# Mutations in a minibinder against a Streptomycetaceae carrier domain

The starting design, a helical minibinder of 93 residues, lay with its first two helices against a carrier domain-containing protein from Streptomycetaceae.

Target sequence: MTAPAPTPASVARLVERATDGRLAAAELMDSTEPLAALGVSSLSLLRLADSLESEYGVLIDLGDRALYTEGLAGLTARVRALAAEGTE

Starting design: SRRERERILKELSEDPDKLPRRVERTDPDNHEAQAMAVAIMRDIAGALKDLVRRLGGKEQAMRIVREFAEKVKGKNKDLVREAEKALKALDEA

Predicted complex (target, then binder):
């Protein structure tokens, strides 16, 4: 069974977990703000990157702009792109 | 939050290679990634300093930072320098 494709909902749940529940997945689904603007700390972003790599089998660089300058939709699109690269 | 920071510090203590492995994967010439690694190290150092001031455990905190510095030695000079600053600050706390 291959890992499921990233969706905004599934990524939002990983963000919620990375912030220890401080940001609800439903709130993230309604927002277009960058994660940094929503108050996700660099430590929580590190935890999020670990979760995304584990869940979707991708490798995420520390300097990946999607973690720092994108909102949920942009991050989801980035993870999908990375996952597609791994299946070529 | 304080609980979030403490959990992350515990996770790093249990797997001290986690952050160094990410640094090793990073292109040394990727300045954004290298700057982010330094920013993360600063956040870790600040969290450890605050924790040591409130709860003690200076020796454990310094061990965490020292092990990180050893793992990134030769890979990112700015990270090593930042870790050394953190060690000095923790020792003085």
């Amino acid at each position: 069974m291959t890992a499921p494709a990233p969706t905004p909902a599934s990524v939002a749940r990983l963000v919620e977990r990375a912030t220890d529940g401080r940001l609800a997945a439903a709130e993230l689904m309604d927002s277009t703000e960058p994660l940094a603007a929503l108050g996700v700390s660099s430590l929580s972003l590190l935890r999020l990157a670990d979760s995304l790599e584990s869940e979707y089998g991708v490798l995420i660089d520390l300097g990946d702009r999607a973690l720092y300058t994108e909102g949920l939709a942009g991050l989801t699109a980035r993870v999908r792109a990375l996952a597609a690269e791994g299946t070529e | 939050s304080r609980r979030e920071r403490e959990r992350i510090l515990k996770e790093l203590s249990e797997d001290p290679d986690k952050l160094p492995r990410r640094v090793e994967r990073t292109d040394p010439d990727n300045h954004e990634a290298q700057a982010m690694a330094v920013a993360i190290m600063r956040d870790i150092a600040g969290a450890l300093k605050d924790l040591v001031r409130r709860l003690g455990g200076k020796e454990q905190a310094m061990r965490i930072v020292r092990e990180f510095a050893e793992k990134v030695k030769g890979k990112n000079k700015d990270l090593v320098r930042e870790a050394e600053k953190a060690l000095k600050a923790l020792d003085e706390a």

Binder helix 1 formed salt bridges with target Asp20, Arg47, Asp50 and Glu53. Helix 2 met target Ser42 and the hydrophobic side chains of Leu43, Leu46, Leu62 and Tyr68. All structures and effects described here came from computational prediction, not from measurement. Each variant was compared with the template, the best design up to that point.

## The central contacts and the supporting helices

The first variant carried Arg22Phe. Binder Arg22 had rested on target Leu46 and Leu62, paired with Asp50 and Glu53, and hydrogen-bonded to the Ile60 backbone. Predicted affinity was lower, and the complex could not be modelled reliably. This template may have depended on the arginine's polar contacts.

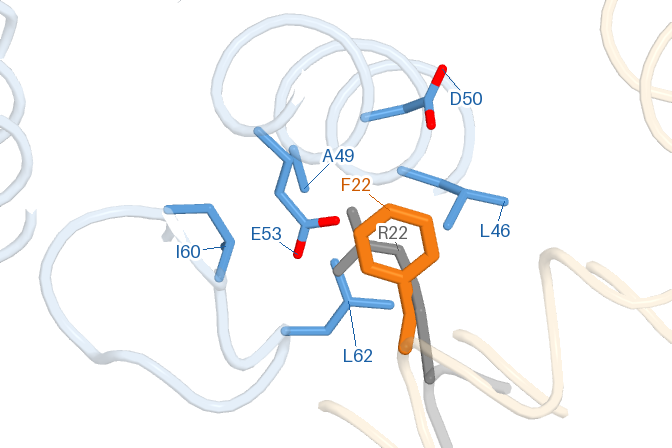
Arg22Phe near target Leu46, Asp50, Glu53 and Leu62, with the old side chain gray, the new one orange and target residues blue. The close-ups each come from a single predicted structure, whose polar contacts are dashed; the text counts only contacts that most of the models share.

Asp43Arg reversed the charge of a binder residue that hydrogen-bonded to target Ser42 and touched Leu43. It was predicted to be very harmful, leaving no dependable binding mode. These target residues begin a helix, where exposed backbone NH groups would probably disfavor a long, positive side chain.

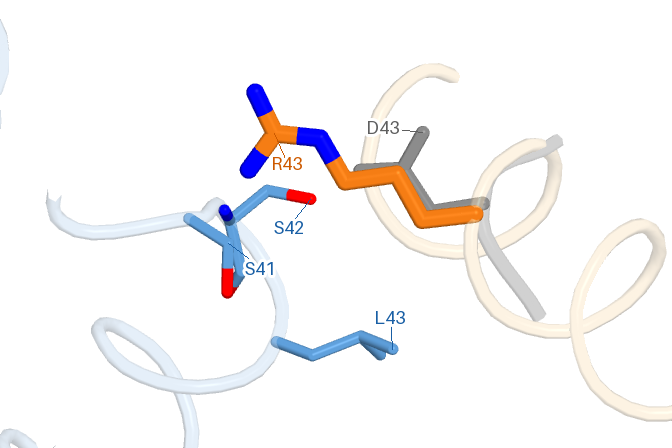
Asp43Arg overlaid on the earlier pose, beside target Ser41, Ser42 and Leu43.

Val72Ala shortened a residue in binder helix 3 that had no consistent contact with the target. Predicted affinity fell, and the binder's placement became uncertain. Interface contacts did not explain this, although looser packing within the binder was a possibility.

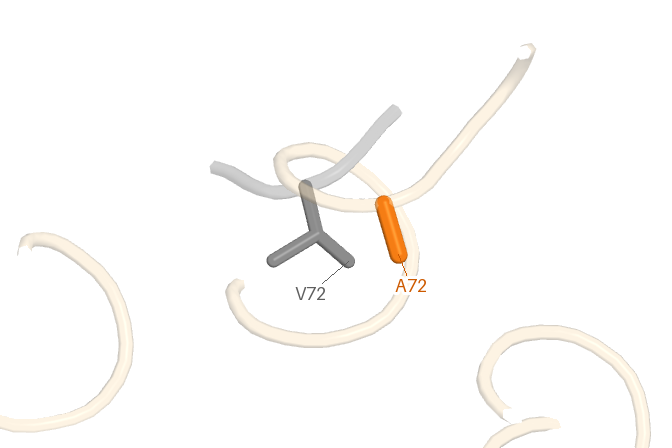
Val72Ala overlaid on the earlier pose, with no target residue near enough to show.

Arg7Met, Lys18Ala, Leu19Asn and Met36Ser were introduced together. Binder Arg7 had paired with target Asp20 while lying near the like-charged Arg47, and Lys18 had paired with Asp50. Leu19 had grazed target Leu46, and Met36 had rested on Leu62 and Tyr68. Predicted affinity was much lower, with no trustworthy pose. Losing salt bridges and hydrophobic surface at once was a plausible cause, but no single mutation could be blamed.

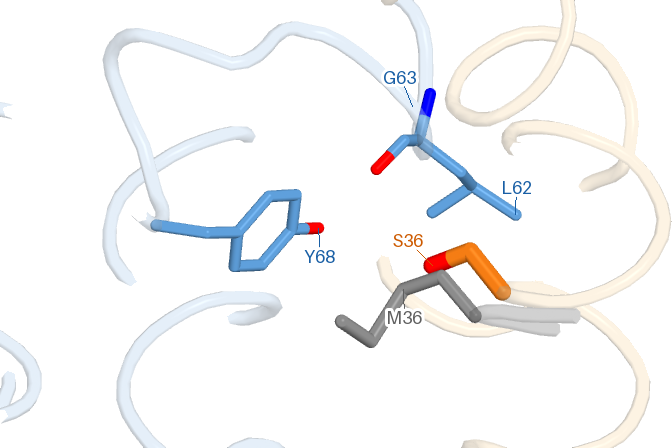
Met36Ser overlaid on the earlier pose, near target Leu62, Gly63 and Tyr68.

Pro16Leu replaced a helix 1 proline that made no lasting contact with the target. Predicted affinity was much higher, and this variant became the template. Leu16 made no lasting contact either, but binder Asp15 now touched target Leu43 and paired with Arg47, while Asp43 bonded to the Ser42 backbone. Binder Glu4 lost target Thr19 and Ser44, and Arg7 lost its bridge to Asp20. Removing proline's backbone constraint may have let helix 1 settle differently.

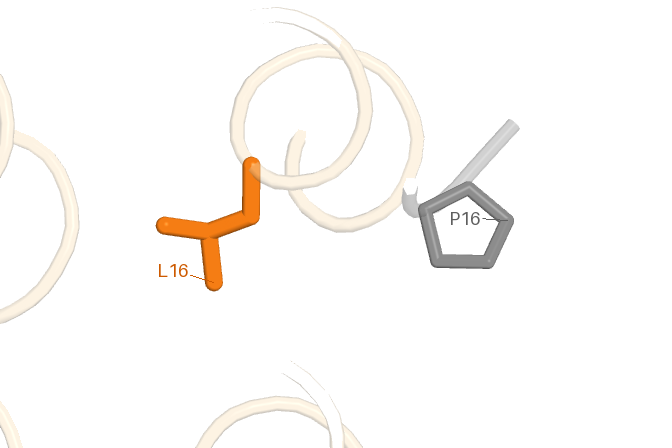
Pro16Leu, with the old binder overlaid on the new pose and no target residue near enough to show.

## The target helix from Ser42 to Glu53

Asp43Ile removed a binder carboxylate that bonded to the backbone of target Ser42 and Leu43 and lay against Leu43. It was predicted to be harmless, though not helpful, and was not kept. Ile43 retained only the Leu43 packing. Binder Lys18 and Leu19 gained contact with target Leu46, and Ile40 moved from Leu62 to Leu43, while the Lys18 bridge to Asp50 disappeared. Added packing may have offset the lost polar bonds.

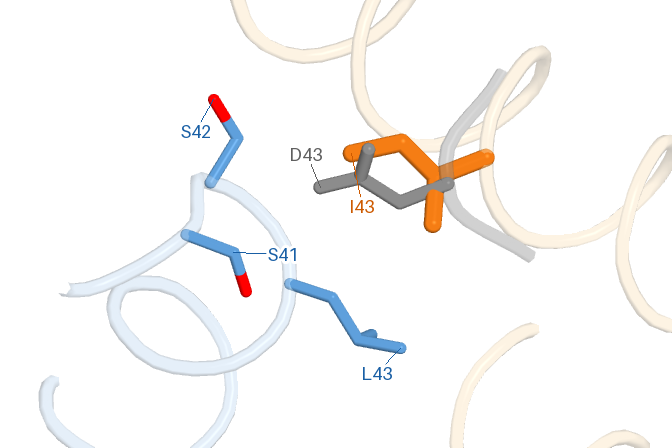
Asp43Ile beside target Ser41, Ser42 and Leu43.

Arg22Phe was then made in the Leu16 template, where binder Arg22 touched target Leu46 and Leu62, paired with Glu53 and bonded to the Ile60 backbone. Predicted affinity rose greatly, and the mutation was carried forward. The ring packed against target Leu46, Ala49, Asp50, Glu53 and Leu62. Binder Arg21 took up salt bridges to Asp50 and Glu53, and Lys18 reached Leu46. Since Arg22Phe had been predicted to harm the starting design, the ring probably needed the arrangement that accompanied Leu16, in which a neighbor could serve the acidic residues.

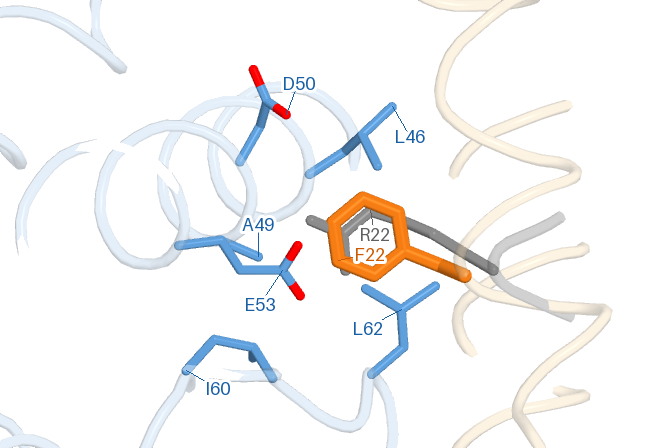
Arg22Phe among target Leu46, Ala49, Asp50, Glu53, Ile60 and Leu62.

## The Leu62 loop and the acidic patch

The next variant combined Pro20Leu, Glu32Gly, Ala37Phe and Ala93Val. Of the original binder residues, only Glu32 had consistently engaged the target, touching Gly63 and pairing with Arg65. The set was predicted to be helpful and became the template. Phe37 packed against target Leu62, Gly32 only brushed Gly63, and Leu20 and Val93 made no stable contact. Binder Phe22 traded target Asp50 for Ile60, and the bridges from Lys18 to Asp50 and Arg21 to Glu53 were lost. Better hydrophobic coverage or removal of another proline could have contributed, but the four mutations were not separated.

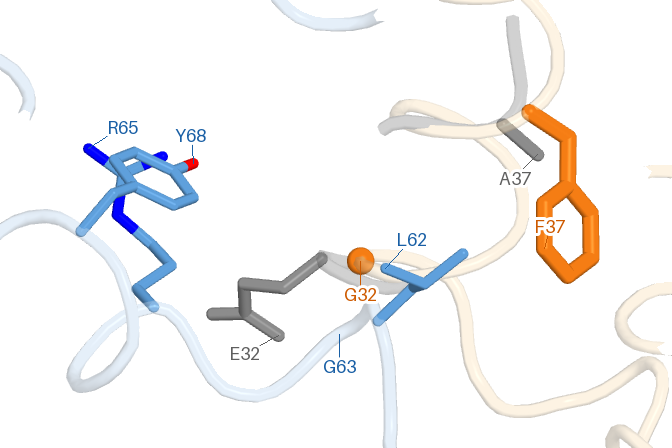
Glu32Gly and Ala37Phe near target Leu62, Gly63, Arg65 and Tyr68.

Arg21Lys altered a binder residue paired with target Asp50. Predicted affinity was essentially unchanged, and the template stayed. Lys21 bridged both Asp50 and Glu53, suggesting that either positive side chain suited this patch.

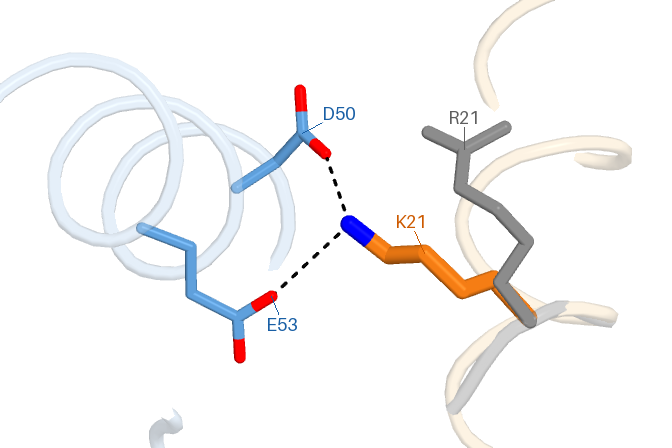
Arg21Lys facing target Asp50 and Glu53.

## The surface around Ser42 and Leu43

Ala39Val enlarged a binder residue that only skimmed target Ser42. The mutation was predicted to be neutral and was not adopted. Val39 remained marginal, so its extra bulk apparently found little to cover. Binder Asp43 gained a hydrogen bond to target Ser42 but lost its Leu43 packing, and Met36 left Ser42.

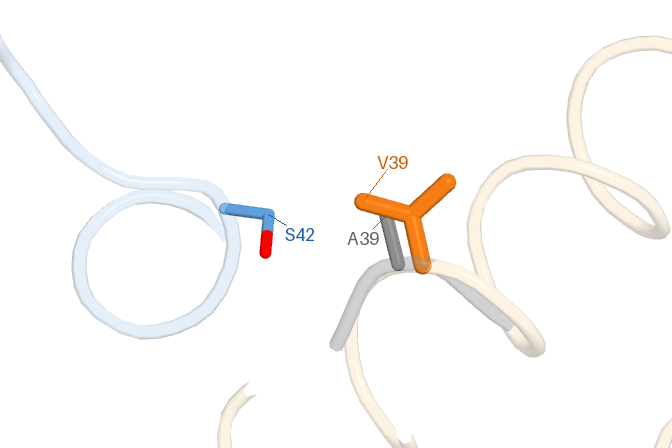
Ala39Val beside target Ser42.

Another variant carried Arg21Lys, Phe22Leu, Ala39Leu and Asp43Glu. Binder Arg21 had paired with target Asp50, and Phe22 had covered Leu46, Ala49, Glu53, Ile60 and Leu62. Ala39 had skimmed target Ser42, and Asp43 had bonded to the Ser42 and Leu43 backbone. Together the mutations were predicted to be harmless, and the template remained. Leu22 reached only target Leu46 and Leu62, and Leu39 stayed marginal. Lys21 added a bridge to target Glu53, while Glu43 kept the backbone bonds and added bonds to Ser41 and Ser42. These polar gains may have balanced the reduced packing.

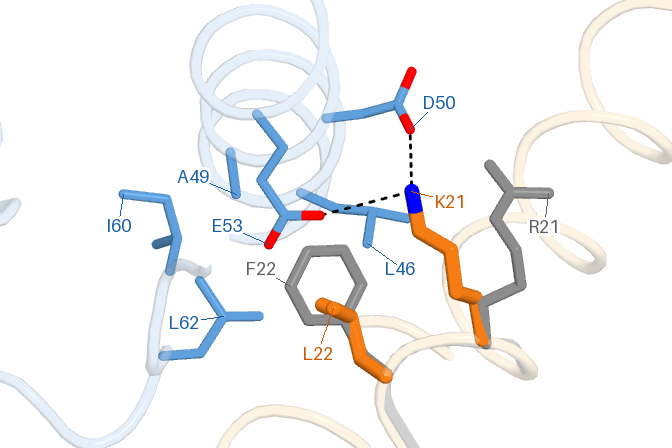
Phe22Leu and Arg21Lys near target Leu46, Asp50, Glu53 and Leu62.

Ile40Met changed a binder residue lying against target Ser42 and Leu46. Predicted affinity barely moved, and Ile40 was retained. Methionine additionally reached target Leu45 and Leu62, while binder Ala33 gained Leu62 and Met36 lost Ser42. Isoleucine probably already supplied the packing that mattered.

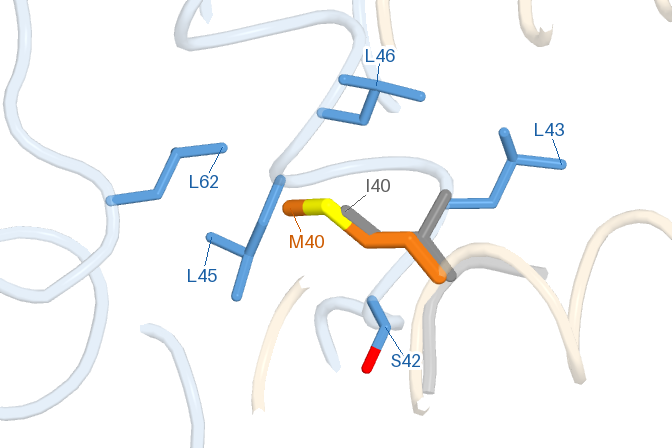
Ile40Met among target Ser42, Leu43, Leu45, Leu46 and Leu62.

Glu11Asn, Leu12Met, Asp15Asn and Ile44Val were tested as a group. Binder Glu11 had no regular target contact, and Leu12 had grazed target Leu43 and Arg47. Asp15 and Ile44 had both touched Leu43, with Asp15 also bridging to Arg47. Predicted affinity was similar, and the group was set aside. Asn11 made no regular contact, whereas Met12, Asn15, Val44 and now Ile40 all touched target Leu43. Binder Phe22 shifted from target Ile60 to Asp50. The Arg47 bridge thus appeared dispensable, at least with Leu43 well covered.

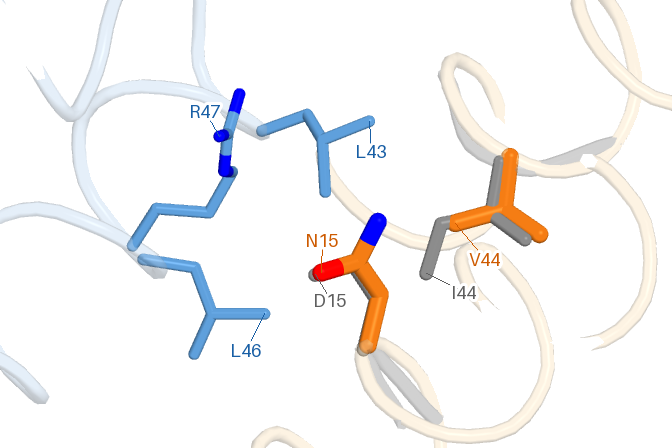
Asp15Asn and Ile44Val near target Leu43, Leu46 and Arg47.

## Glu53 and the adjoining loop

Arg25Tyr replaced a binder residue that paired with target Glu53 and bonded to the Ile60 backbone. It was predicted to have little effect and was not kept. Tyr25 preserved the backbone bond, and both touched and hydrogen-bonded to Glu53. Binder Arg21 picked up the Glu53 bridge, and Phe22 gained Asp50. A hydrogen-bond donor seemed sufficient at position 25.

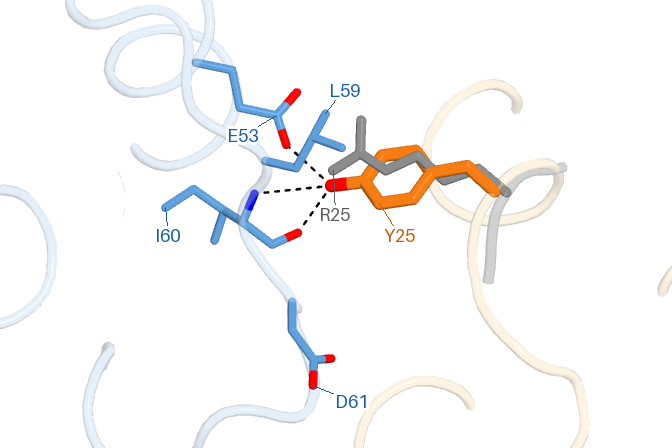
Arg25Tyr near target Glu53, Leu59, Ile60 and Asp61.

Arg25Lys exchanged the same arginine, with its links to target Glu53 and Ile60, for a shorter basic residue. Predicted affinity held level, leaving the template in place. Lysine reproduced both interactions, which probably explained the tolerance. Binder Arg21 again gained target Glu53, and Phe22 gained Asp50.

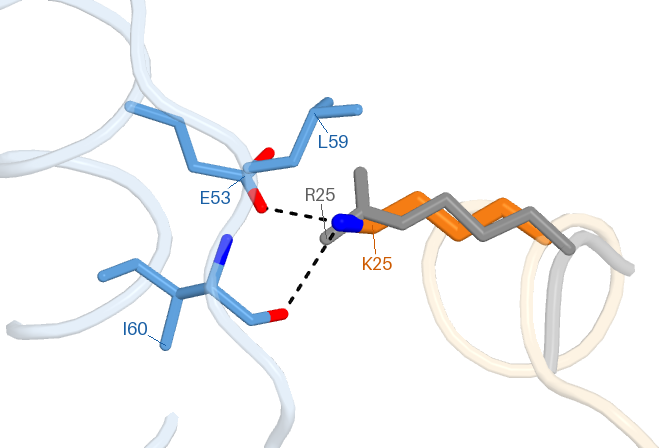
Arg25Lys near target Glu53, Leu59 and Ile60.

Phe37Leu reduced a binder side chain resting on target Leu62. It was predicted to be harmless but brought no gain, and was not adopted. Leu37 scarcely reached Leu62, and binder Phe22 lost target Ile60. Binder Ala33 and Met36 now touched Leu62, perhaps compensating for the ring.

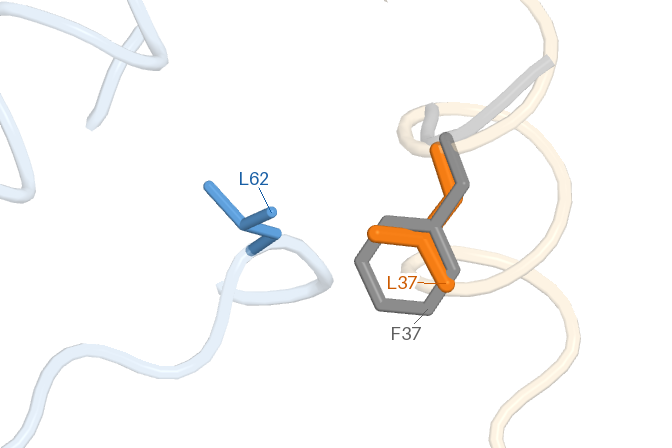
Phe37Leu beside target Leu62.

## The complex and the target's preferences

The best design carried Pro16Leu, Pro20Leu, Arg22Phe, Glu32Gly, Ala37Phe and Ala93Val. Its interface was modelled with confidence, and its predicted affinity was much higher than that of the starting design.

Final design: SRRERERILKELSEDLDKLLRFVERTDPDNHGAQAMFVAIMRDIAGALKDLVRRLGGKEQAMRIVREFAEKVKGKNKDLVREAEKALKALDEV

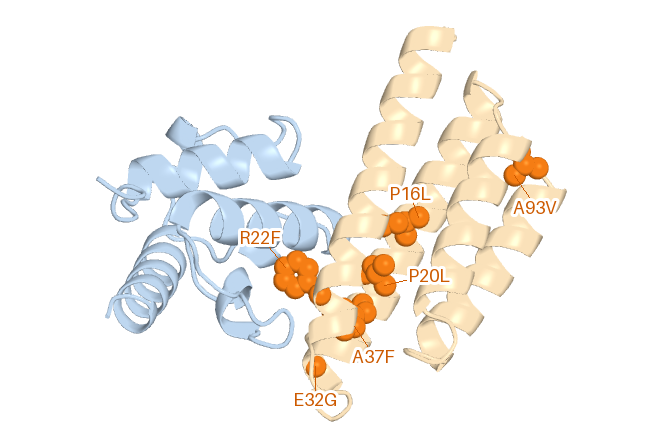
The final complex, with the target pale blue, the binder pale orange and side chains that differ from the start as orange spheres.

The predictions favored hydrophobic cover over target Leu43, Leu46 and Leu62. Binder Phe22 was central, although leucine was tolerated alongside other mutations. It was supported by Phe or Leu at 37, Ile or Met at 40, an aliphatic residue at 44, and Met36 against target Tyr68.

Around this core, the models favored Arg or Lys at binder position 21 for target Asp50, and a long hydrogen-bond donor (Arg, Lys or Tyr) at 25 for Glu53 and the Ile60 backbone. At binder position 43, Asp or Glu capped the target helix beginning at Ser42, though Ile was also accepted. Extra bulk at 39 offered no predicted benefit.

The predictions argued against proline at binder position 16, and against Phe22 while that proline remained. In the starting design, they also disfavored arginine at 43, shrinking Val72 to alanine, and stripping several salt bridges and hydrophobic contacts at once.